# An antibody Fv against bacterial acyl carrier protein

The most distinctive residue of the site was a serine at the start of a helix, within the Asp-Ser-Leu motif where bacterial acyl carrier proteins typically carry their phosphopantetheine arm.

Target sequence: MSSKETIRSFFGPELENNRVENGDSLLMAGIIDSLKMMDLITFLEKEFDVSIGDDELMPENFDSIEAIDAFILEKKAA

Starting Fv: VH: QVQLVQSGSELKKPGASVRISCKASGYKSTAYLSNWVRQAPGQGLEWMGWIDSVFGIPTYAQAFTGRFVFSLDTSVNTAYLQINSLEAGDTAVYYCARARHGERVGMAYWGQGTLVTVSS VL: QSALTQPPSASGSPGQSVTISCTGTSSDIGGYDYVSWYQQHPGSAPKLIIYEVSKRPSGVPDRFSGSKSGNTASLTVSGLQAEDEADYYCSSLTSGNKIVFGGGTKLTVL

A model of the two together, with the target as the first chain:
């Protein structure tokens, strides 16, 4: 599976049910909340074998499938 | 040696506002929820809600959806609880609490509590 | 507000075992494995003694154990000691992605 497909799988069918595209804001679409954010960070670290630092916990890194994918790609290239 | 240190006790009149701070040190988490818990004199623990460190999204328990405001300043590792239009029933000890790194909801770290007394 | 029911008091003699119940619904204890127990001595902040139903934080004696069955969680304190005299609170994650506490149980060591 592509990294975008893997990231989408974390959120499950709610993305399709709410017609959320890869560029759409997860916060504005009502997909992400505080508890889901905690789970997302844990999922990303485990699934992609990366470590996410406090200075990287910014909304622009996690507010869309595209943003998350780009963030992960940069972490893995480093 | 994680510490949550809260601001000191407050004595207020009805109608006033108060802001309680909760400064963390030694806490090494990539993402966290800062919880607030109330305990009125002689009563049990009452979960007020939490605020996350990434989006700053507050979640309030139903009883606390009006006059209570959570905020978080990650640059100084400090959470805030503001209580507006104080009432006598707001007299209580207020705690901040957080889970261990990687844990979701078990509140392993607690502040010492801040007593707010509302007296006319 | 709270949906979790605990007995208001419990007691035992030194060396005995005491079990404190915490009953909720399928929307909290029954639906999630995020049950915690807190011990609170007078004048002190609560202390986490059990998380995720049955796990003990480092430093908590193994005479404290947790379990659940259906909609009821249980805290068992074996080998009861005088310092175990305290208030005990359960909590659970709910289907609304919130936390609820039980009403608390005052444990007396006779």
């Amino acid at each position: 599976m592509s990294s975008k497909e893997t990231i989408r799988s974390f959120f499950g069918p709610e993305l399709e049910n709410n017609r959320v595209e890869n560029g759409d804001s997860l916060l504005m679409a009502g997909i992400i909340d505080s508890l889901k954010m905690m789970d997302l960070i844990t999922f990303l670290e485990k699934e992609f074998d990366v470590s996410i630092g406090d200075d990287e916990l910014m909304p622009e890194n996690f507010d869309s499938i595209e943003a998350i994918d780009a963030f992960i790609l940069e972490k893995k290239a480093a | 040696q994680v510490q949550l240190v809260q601001s000191g006790s407050e004595l207020k009149k009805p109608g006033a506002s108060v802001r309680i701070s909760c400064k963390a040190s030694g806490y090494k988490s990539t993402a966290y929820l800062s919880n607030w818990v109330r305990q009125a004199p002689g009563q049990g623990l009452e979960w007020m809600g939490w605020i996350d460190s990434v989006f700053g999204i507050p979640t309030y328990a139903q009883a606390f959806t009006g006059r209570f405001v959570f905020s978080l300043d990650t640059s100084v590792n400090t959470a805030y609880l503001q209580i507006n239009s104080l009432e006598a029933g707001d007299t209580a000890v207020y705690y901040c609490a957080r889970a261990r790194h990687g844990e979701r909801v078990g509140m392993a770290y607690w502040g010492q509590g801040t007593l707010v007394t509302v007296s006319s | 507000q709270s949906a979790l029911t605990q007995p208001p008091s419990a007691s035992g003699s030194p060396g005995q075992s005491v079990t404190i119940s915490c009953t909720g619904t399928s929307s909290d204890i029954g639906g999630y494995d995020y049950v915690s127990w807190y011990q609170q001595h007078p004048g002190s902040a609560p202390k986490l003694i059990i998380y995720e139903v049955s796990k003990r934080p480092s430093g908590v004696p193994d005479r404290f154990s947790g379990s659940k069955s259906g909609n009821t969680a249980s805290l068992t304190v074996s080998g009861l000691q005088a310092e175990d005299e305290a208030d005990y609170y359960c909590s659970s994650l709910t289907s609304g992605n919130k936390i609820v506490f039980g009403g608390g149980t005052k444990l007396t060591v006779l």

Every structure and binding effect described here was predicted by computation, and none was measured. Numbering is sequential along each chain. Binder residues carry VH or VL, and all other numbered residues belong to the target. Each round was built on and compared with the best design so far, the incumbent.

At the start, VH Asp52 and the backbone of VH Ile57 hydrogen-bonded to that serine, Ser34. Neighbouring Leu35 was surrounded by VH Trp50, VH Arg104, VL Leu93 and VL Asn97, while VH Phe55 lay on a largely hydrophobic patch around Met37, Pro59 and Phe62.

## Round 1: VH A31T+L33P

In the VH A31T+L33P variant, predicted recognition of the target was poorer than in the incumbent. VH Ala31 had rested against Ile41, and VH Leu33 against Ser34 and Met38. The variant could not be placed reliably. Proline may have distorted CDR-H1, but its effect was not separated from the threonine's.

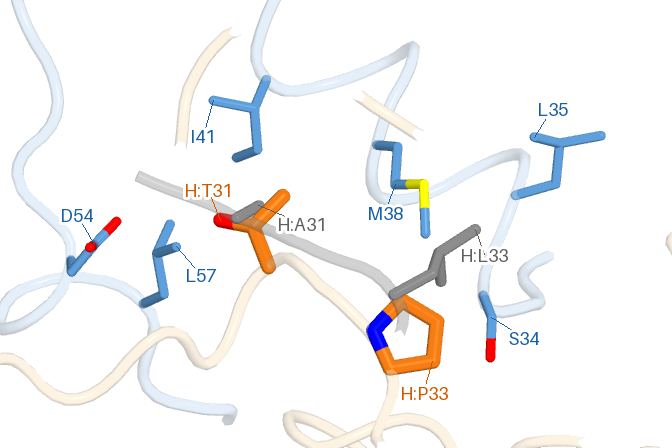
VH A31T+L33P near Ser34, Met38 and Ile41, with old side chains gray, new ones orange and target residues blue. Dashes in these pictures mark polar contacts in a single prediction; the text goes by what most predictions agree on, which may be fewer bonds.

## Round 2: VH R104K + VL L93I

Modelled affinity following VH R104K + VL L93I was roughly maintained, and the incumbent stayed. Lysine preserved the salt bridge to Asp39, and both new residues still touched Leu35, consistent with their conserved chemistry. Elsewhere, VH Phe55 lost contact with Leu27.

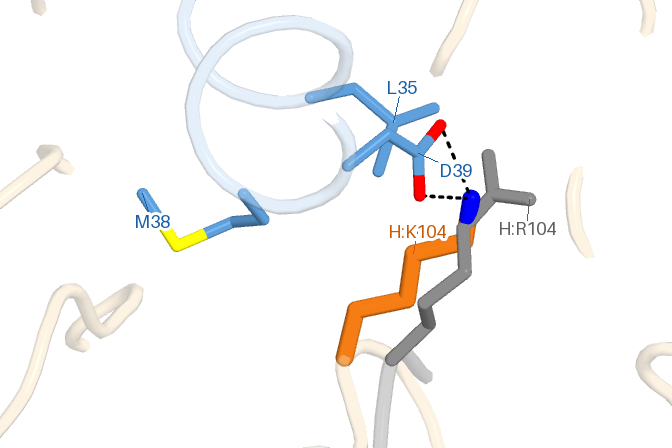
VH R104K beside target Leu35, Met38 and Asp39.

## Round 3: VH S29N+I57P

Our model estimated that VH S29N+I57P diminished binding. VH Ser29 had only grazed Asp54, whereas VH Ile57 had touched Leu27 and made a backbone hydrogen bond to Ser34. No dependable pose emerged. Proline lacks an amide hydrogen and restricts the backbone, so it may have disrupted that bond.

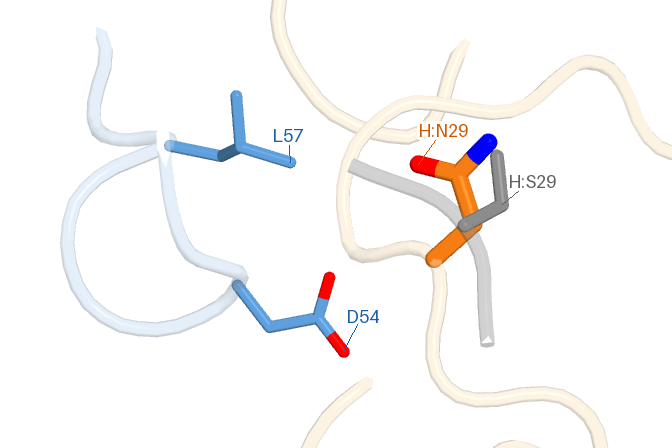
VH S29N, overlaid on the earlier pose, near target Asp54 and Leu57.

## Round 4: VH S29Y+F55S

With VH S29Y+F55S, computed recognition fell below the incumbent's. VH Phe55 had contacted Leu27, Ile32, Met37, Pro59, Phe62 and Asp63. Serine could probably cover little of that surface, although the variant's placement was uncertain and the tyrosine at the rim may also have mattered.

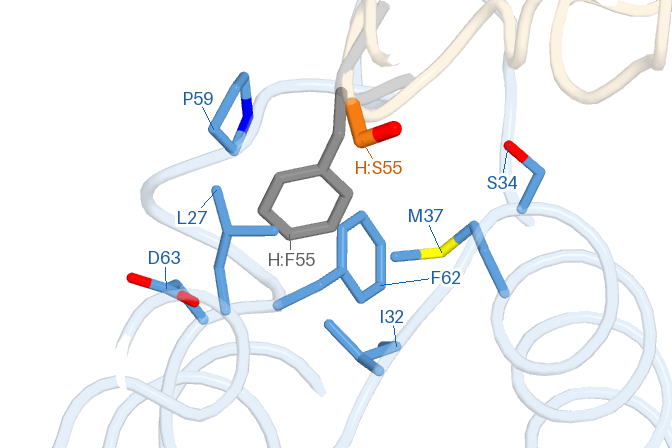
VH F55S, overlaid on the earlier pose, among target Leu27, Met37, Pro59 and Phe62.

## Round 5: VH A31R+I57L

Predicted affinity increased following VH A31R+I57L, and the pair was carried forward. VH Arg31 kept alanine's contact with Ile41 and added one with Met38, a salt bridge to Glu45 and a hydrogen bond to the Ile52 backbone. VH Leu57 retained the Leu27 contact and the backbone bond to Ser34, and also reached Asp33.

The pose shifted: VH Thr59 replaced VH Asp52 as a hydrogen-bond partner of Ser34, VH Val54 met Met38, and VH Phe55 left Leu27 and Asp63. A long cation plausibly suited this acidic edge, though this round alone could not divide the credit.

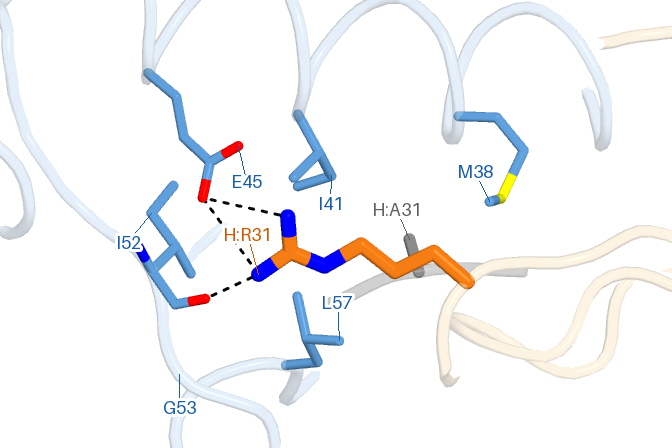
VH A31R with target Met38, Ile41, Glu45 and Ile52.

## Round 6: VH R31W

The model estimated that VH R31W sharply diminished binding. It gave no trustworthy complex. Tryptophan could not reproduce arginine's salt bridge to Glu45, and its rigid ring may have fitted poorly beside Met38 and Ile41.

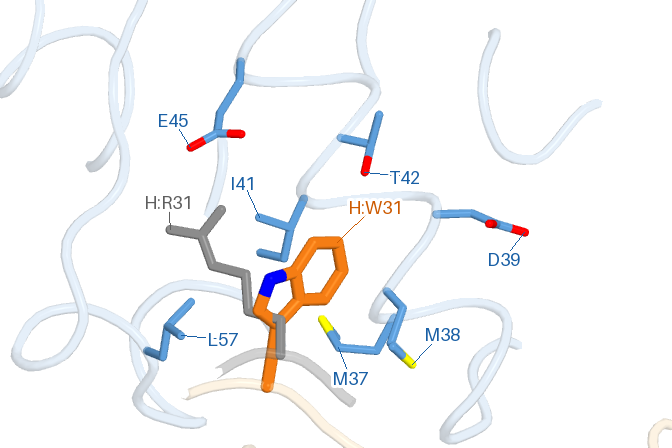
VH R31W near target Met38, Ile41 and Glu45.

## Round 7: VH D52N + VL L93Y

In the VH D52N + VL L93Y variant, predicted recognition was far poorer than in the incumbent. VH Asp52 had lain against Ser34 and Met38, and VL Leu93 against Leu35. The new contacts could not be established. Tyrosine may have crowded Leu35, but a cost from asparagine could not be excluded.

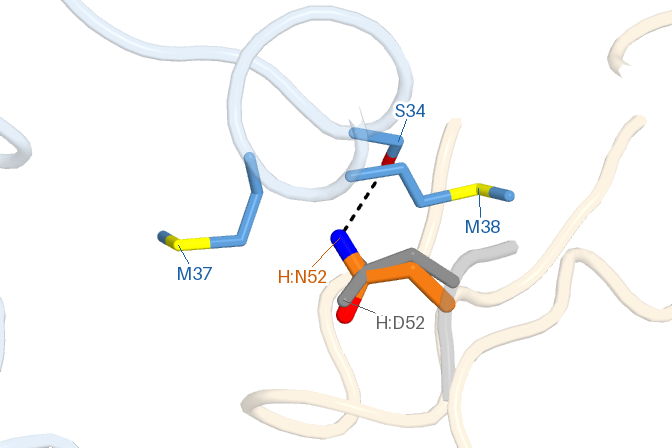
VH D52N beside target Ser34, Met37 and Met38.

## Round 8: VH W50L+R104V

Computed affinity decreased steeply following VH W50L+R104V. Both original residues had flanked Leu35, and the arginine had paired with Asp39. The variant had no reliable pose, possibly because it reduced the cover around Leu35 and removed a complementary charge at once.

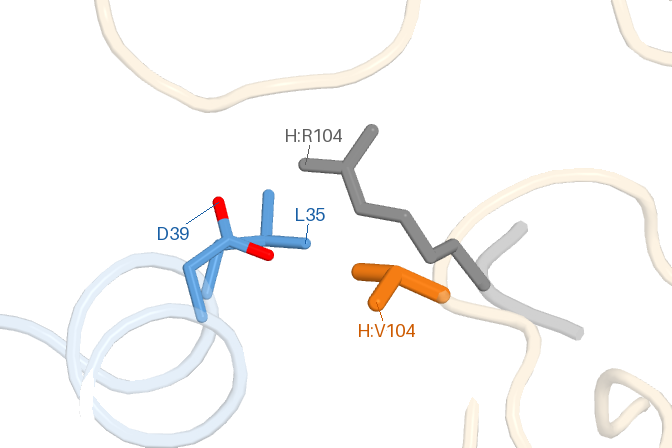
VH R104V beside target Leu35 and Asp39.

## Round 9: VH R31G+D52V

By our model's estimate, VH R31G+D52V greatly weakened binding. The binding geometry was unresolved. Glycine left no side chain to reach Glu45 or Ile52, and branched valine may have been awkward where aspartate had met Ser34 and Met38.

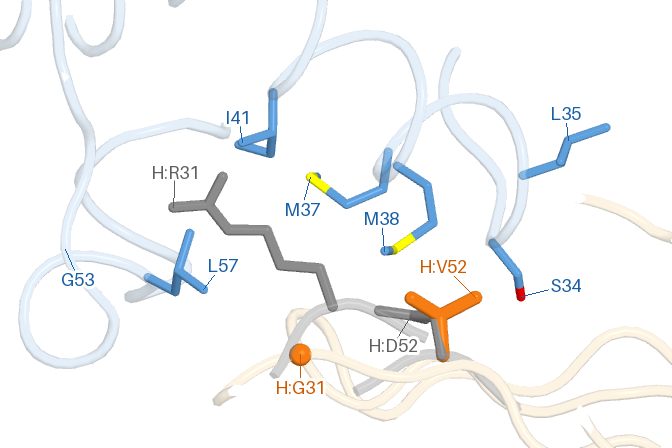
VH R31G+D52V, overlaid on the earlier pose, near target Ser34, Met38 and Ile41.

## Round 10: VH D52T+F55K

Recognition by the VH D52T+F55K variant was predicted to be much poorer than the incumbent's. No convincing placement was found. Lysine put a charge where phenylalanine had covered Met37, Met58, Pro59 and Phe62, a likely mismatch, while threonine introduced branching near Ser34. Either could have contributed.

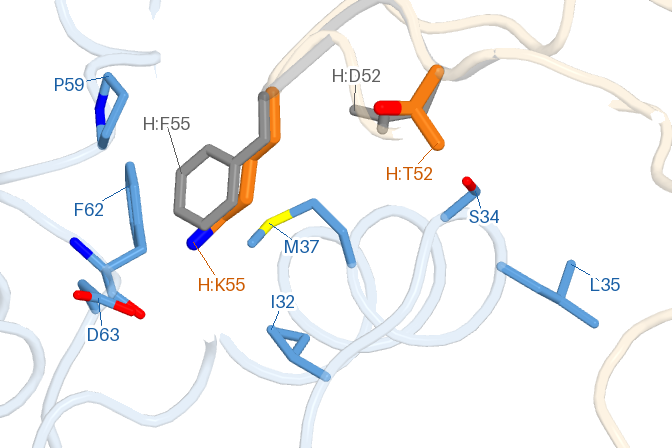
VH D52T+F55K, overlaid on the earlier pose, near target Ser34, Met37, Pro59 and Phe62.

## Round 11: VH D52G

Modelled affinity increased greatly following VH D52G, and this variant became the incumbent. Aspartate had pressed against Ser34 and Met38, whereas glycine hydrogen-bonded to Ser34 through its backbone. VH Arg31 gained a salt bridge to Asp54, and VH Leu33 reached Leu35. In exchange, VH Arg31 and VH Val54 lost Met38, and VH Thr59 lost its bond to Ser34.

The gain belonged to this change alone. Removing the side chain probably let the loop settle against the serine, and shedding a negative charge may have helped against an acidic target. Asparagine, valine and threonine had also removed that charge, but only alongside other changes, so size and charge could not be disentangled.

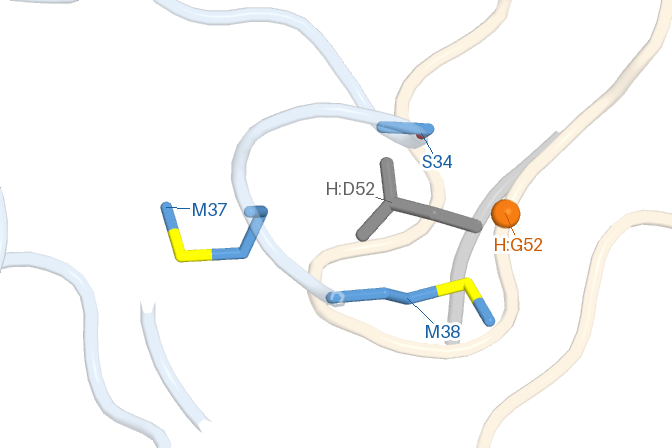
VH D52G beside target Ser34, Met37 and Met38.

## Round 12: VH R31L+S34M

Our model estimated that VH R31L+S34M reduced binding. Leucine touched Met38 and Ile41 but gave up the salt bridges to Glu45 and Asp54 and the bond to Ile52. The VH Gly52 bond to Ser34 also disappeared. Nonpolar contact apparently did not replace these polar links, although VH position 34, which had no stable target contact before or after, could have acted indirectly.

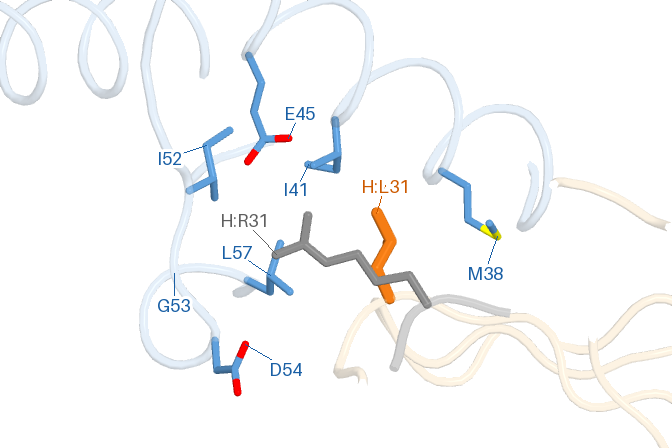
VH R31L among target Met38, Ile41, Glu45 and Asp54.

## Round 13: VH R104P + VL L93W

In the VH R104P + VL L93W variant, computed recognition was far below the incumbent's. VH Arg104 had touched Leu35 and Met38, paired with Asp39 and hydrogen-bonded to Thr42. The variant could not be positioned with confidence. Proline could supply neither polar interaction, and tryptophan may have been too large for leucine's place beside Leu35.

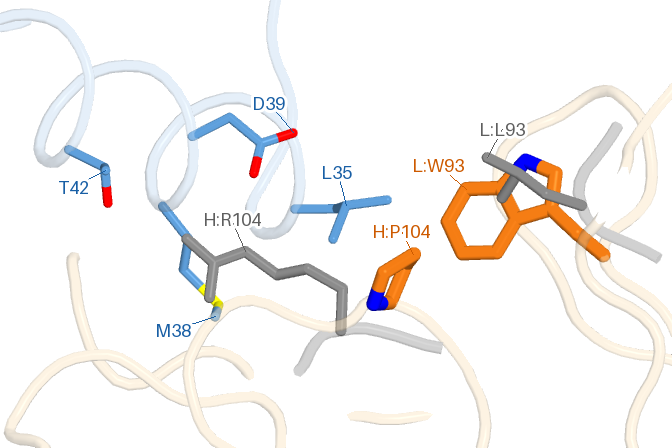
VH R104P + VL L93W with target Leu35, Met38, Asp39 and Thr42.

## Round 14: VH R31G+L57I

Expected affinity dropped sharply following VH R31G+L57I. Glycine lost both salt bridges and the Ile52 bond, merely brushing target Met38 and Leu57. VH Thr30 also lost its hydrogen bond to Asp54, and the contacts of VH Phe55 shifted. Because isoleucine preserved the interactions with Leu27 and Ser34, the missing arginine was the likelier cause, though it was not isolated.

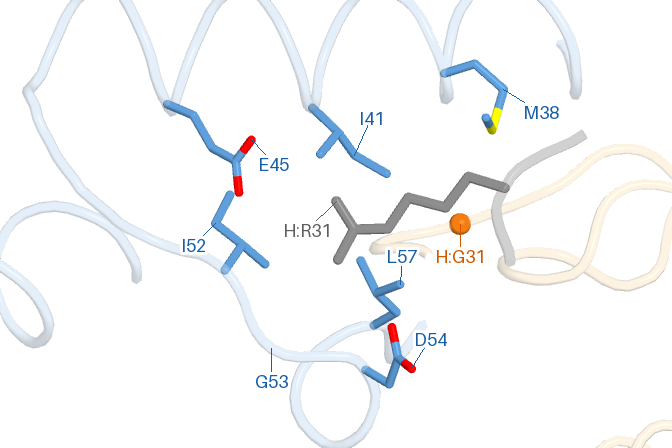
VH R31G near target Glu45, Ile52, Asp54 and Leu57.

## Round 15: VH L33I+G106V

The model estimated that VH L33I+G106V diminished binding. Isoleucine touched Ser34, Leu35 and Met38 as leucine had, and neither residue at VH position 106 engaged the target steadily. VL Leu93 lost Leu35, while VH Leu57 gained contact with Asp33 and Ser34. These mixed differences did not clearly explain the decline.

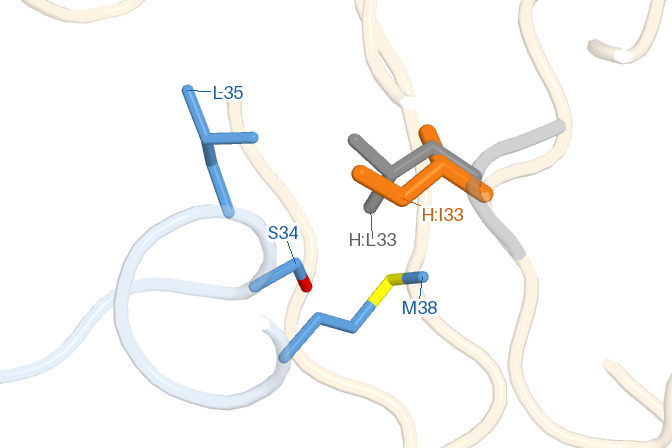
VH L33I against target Ser34, Leu35 and Met38.

## Round 16: VH Y32F+F55W

In the VH Y32F+F55W variant, predicted recognition improved over the incumbent, and both changes were kept. VH Trp55 retained contact with Met37, Met58, Pro59 and Phe62, reached Leu27 and hydrogen-bonded to the backbone of target Leu57. VH position 32 only grazed Met38 with either ring. The indole's larger surface and NH donor offered a plausible explanation, but neither change was tested alone.

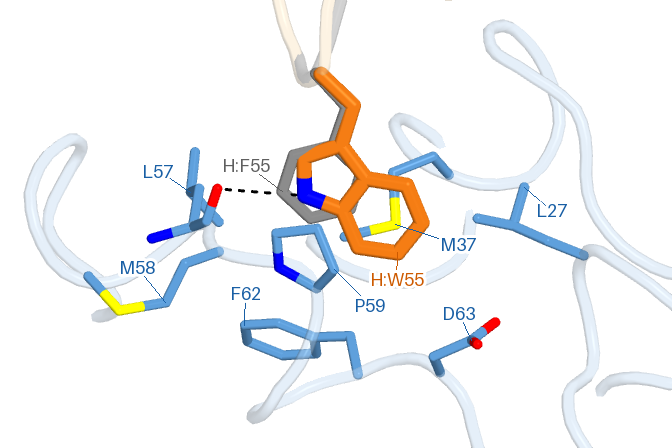
VH F55W among target Leu27, Met37, Leu57, Pro59 and Phe62.

## The resulting design

The best design carried VH A31R+Y32F+D52G+F55W+I57L, with VL unchanged. It was predicted to bind far better than the start, and its interface was modelled with confidence.

Final Fv: VH: QVQLVQSGSELKKPGASVRISCKASGYKSTRFLSNWVRQAPGQGLEWMGWIGSVWGLPTYAQAFTGRFVFSLDTSVNTAYLQINSLEAGDTAVYYCARARHGERVGMAYWGQGTLVTVSS VL: QSALTQPPSASGSPGQSVTISCTGTSSDIGGYDYVSWYQQHPGSAPKLIIYEVSKRPSGVPDRFSGSKSGNTASLTVSGLQAEDEADYYCSSLTSGNKIVFGGGTKLTVL

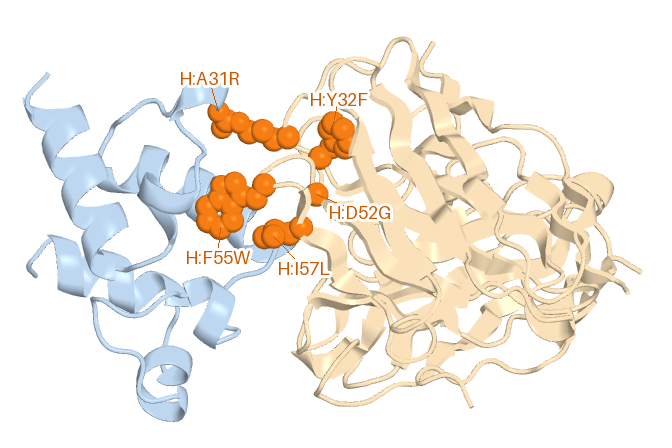
The final complex, with the target pale blue, the binder pale orange and side chains that differ from the start as orange spheres.

## What the predictions favored

At the acidic edge, the predictions favored arginine at VH position 31. In the final model it paired with Asp54 and bonded to the Ile52 backbone, although its earlier bridge to Glu45 was absent. Beside Ser34, they favored glycine at VH position 52, the one large gain traced to a single change. Leucine or isoleucine at VH position 57 supplied a backbone bond to that serine. The Met37, Pro59 and Phe62 patch appeared to suit a large aromatic at VH position 55, with tryptophan in the best design.

Around Leu35, the favored design kept the hydrophobic VH Leu33, VH Trp50 and VL Leu93, with VL Asn97 bonded to Asp33. A cation at VH position 104 paired with Asp39, and lysine appeared a workable substitute for arginine in the starting background.

The clearest thing to avoid was replacing VH Arg31. On the weaker evidence of paired changes, the predictions also disfavored prolines at contact positions, serine or lysine at VH position 55, bulky aromatics at VL position 93 and loss of the positive charge facing Asp39.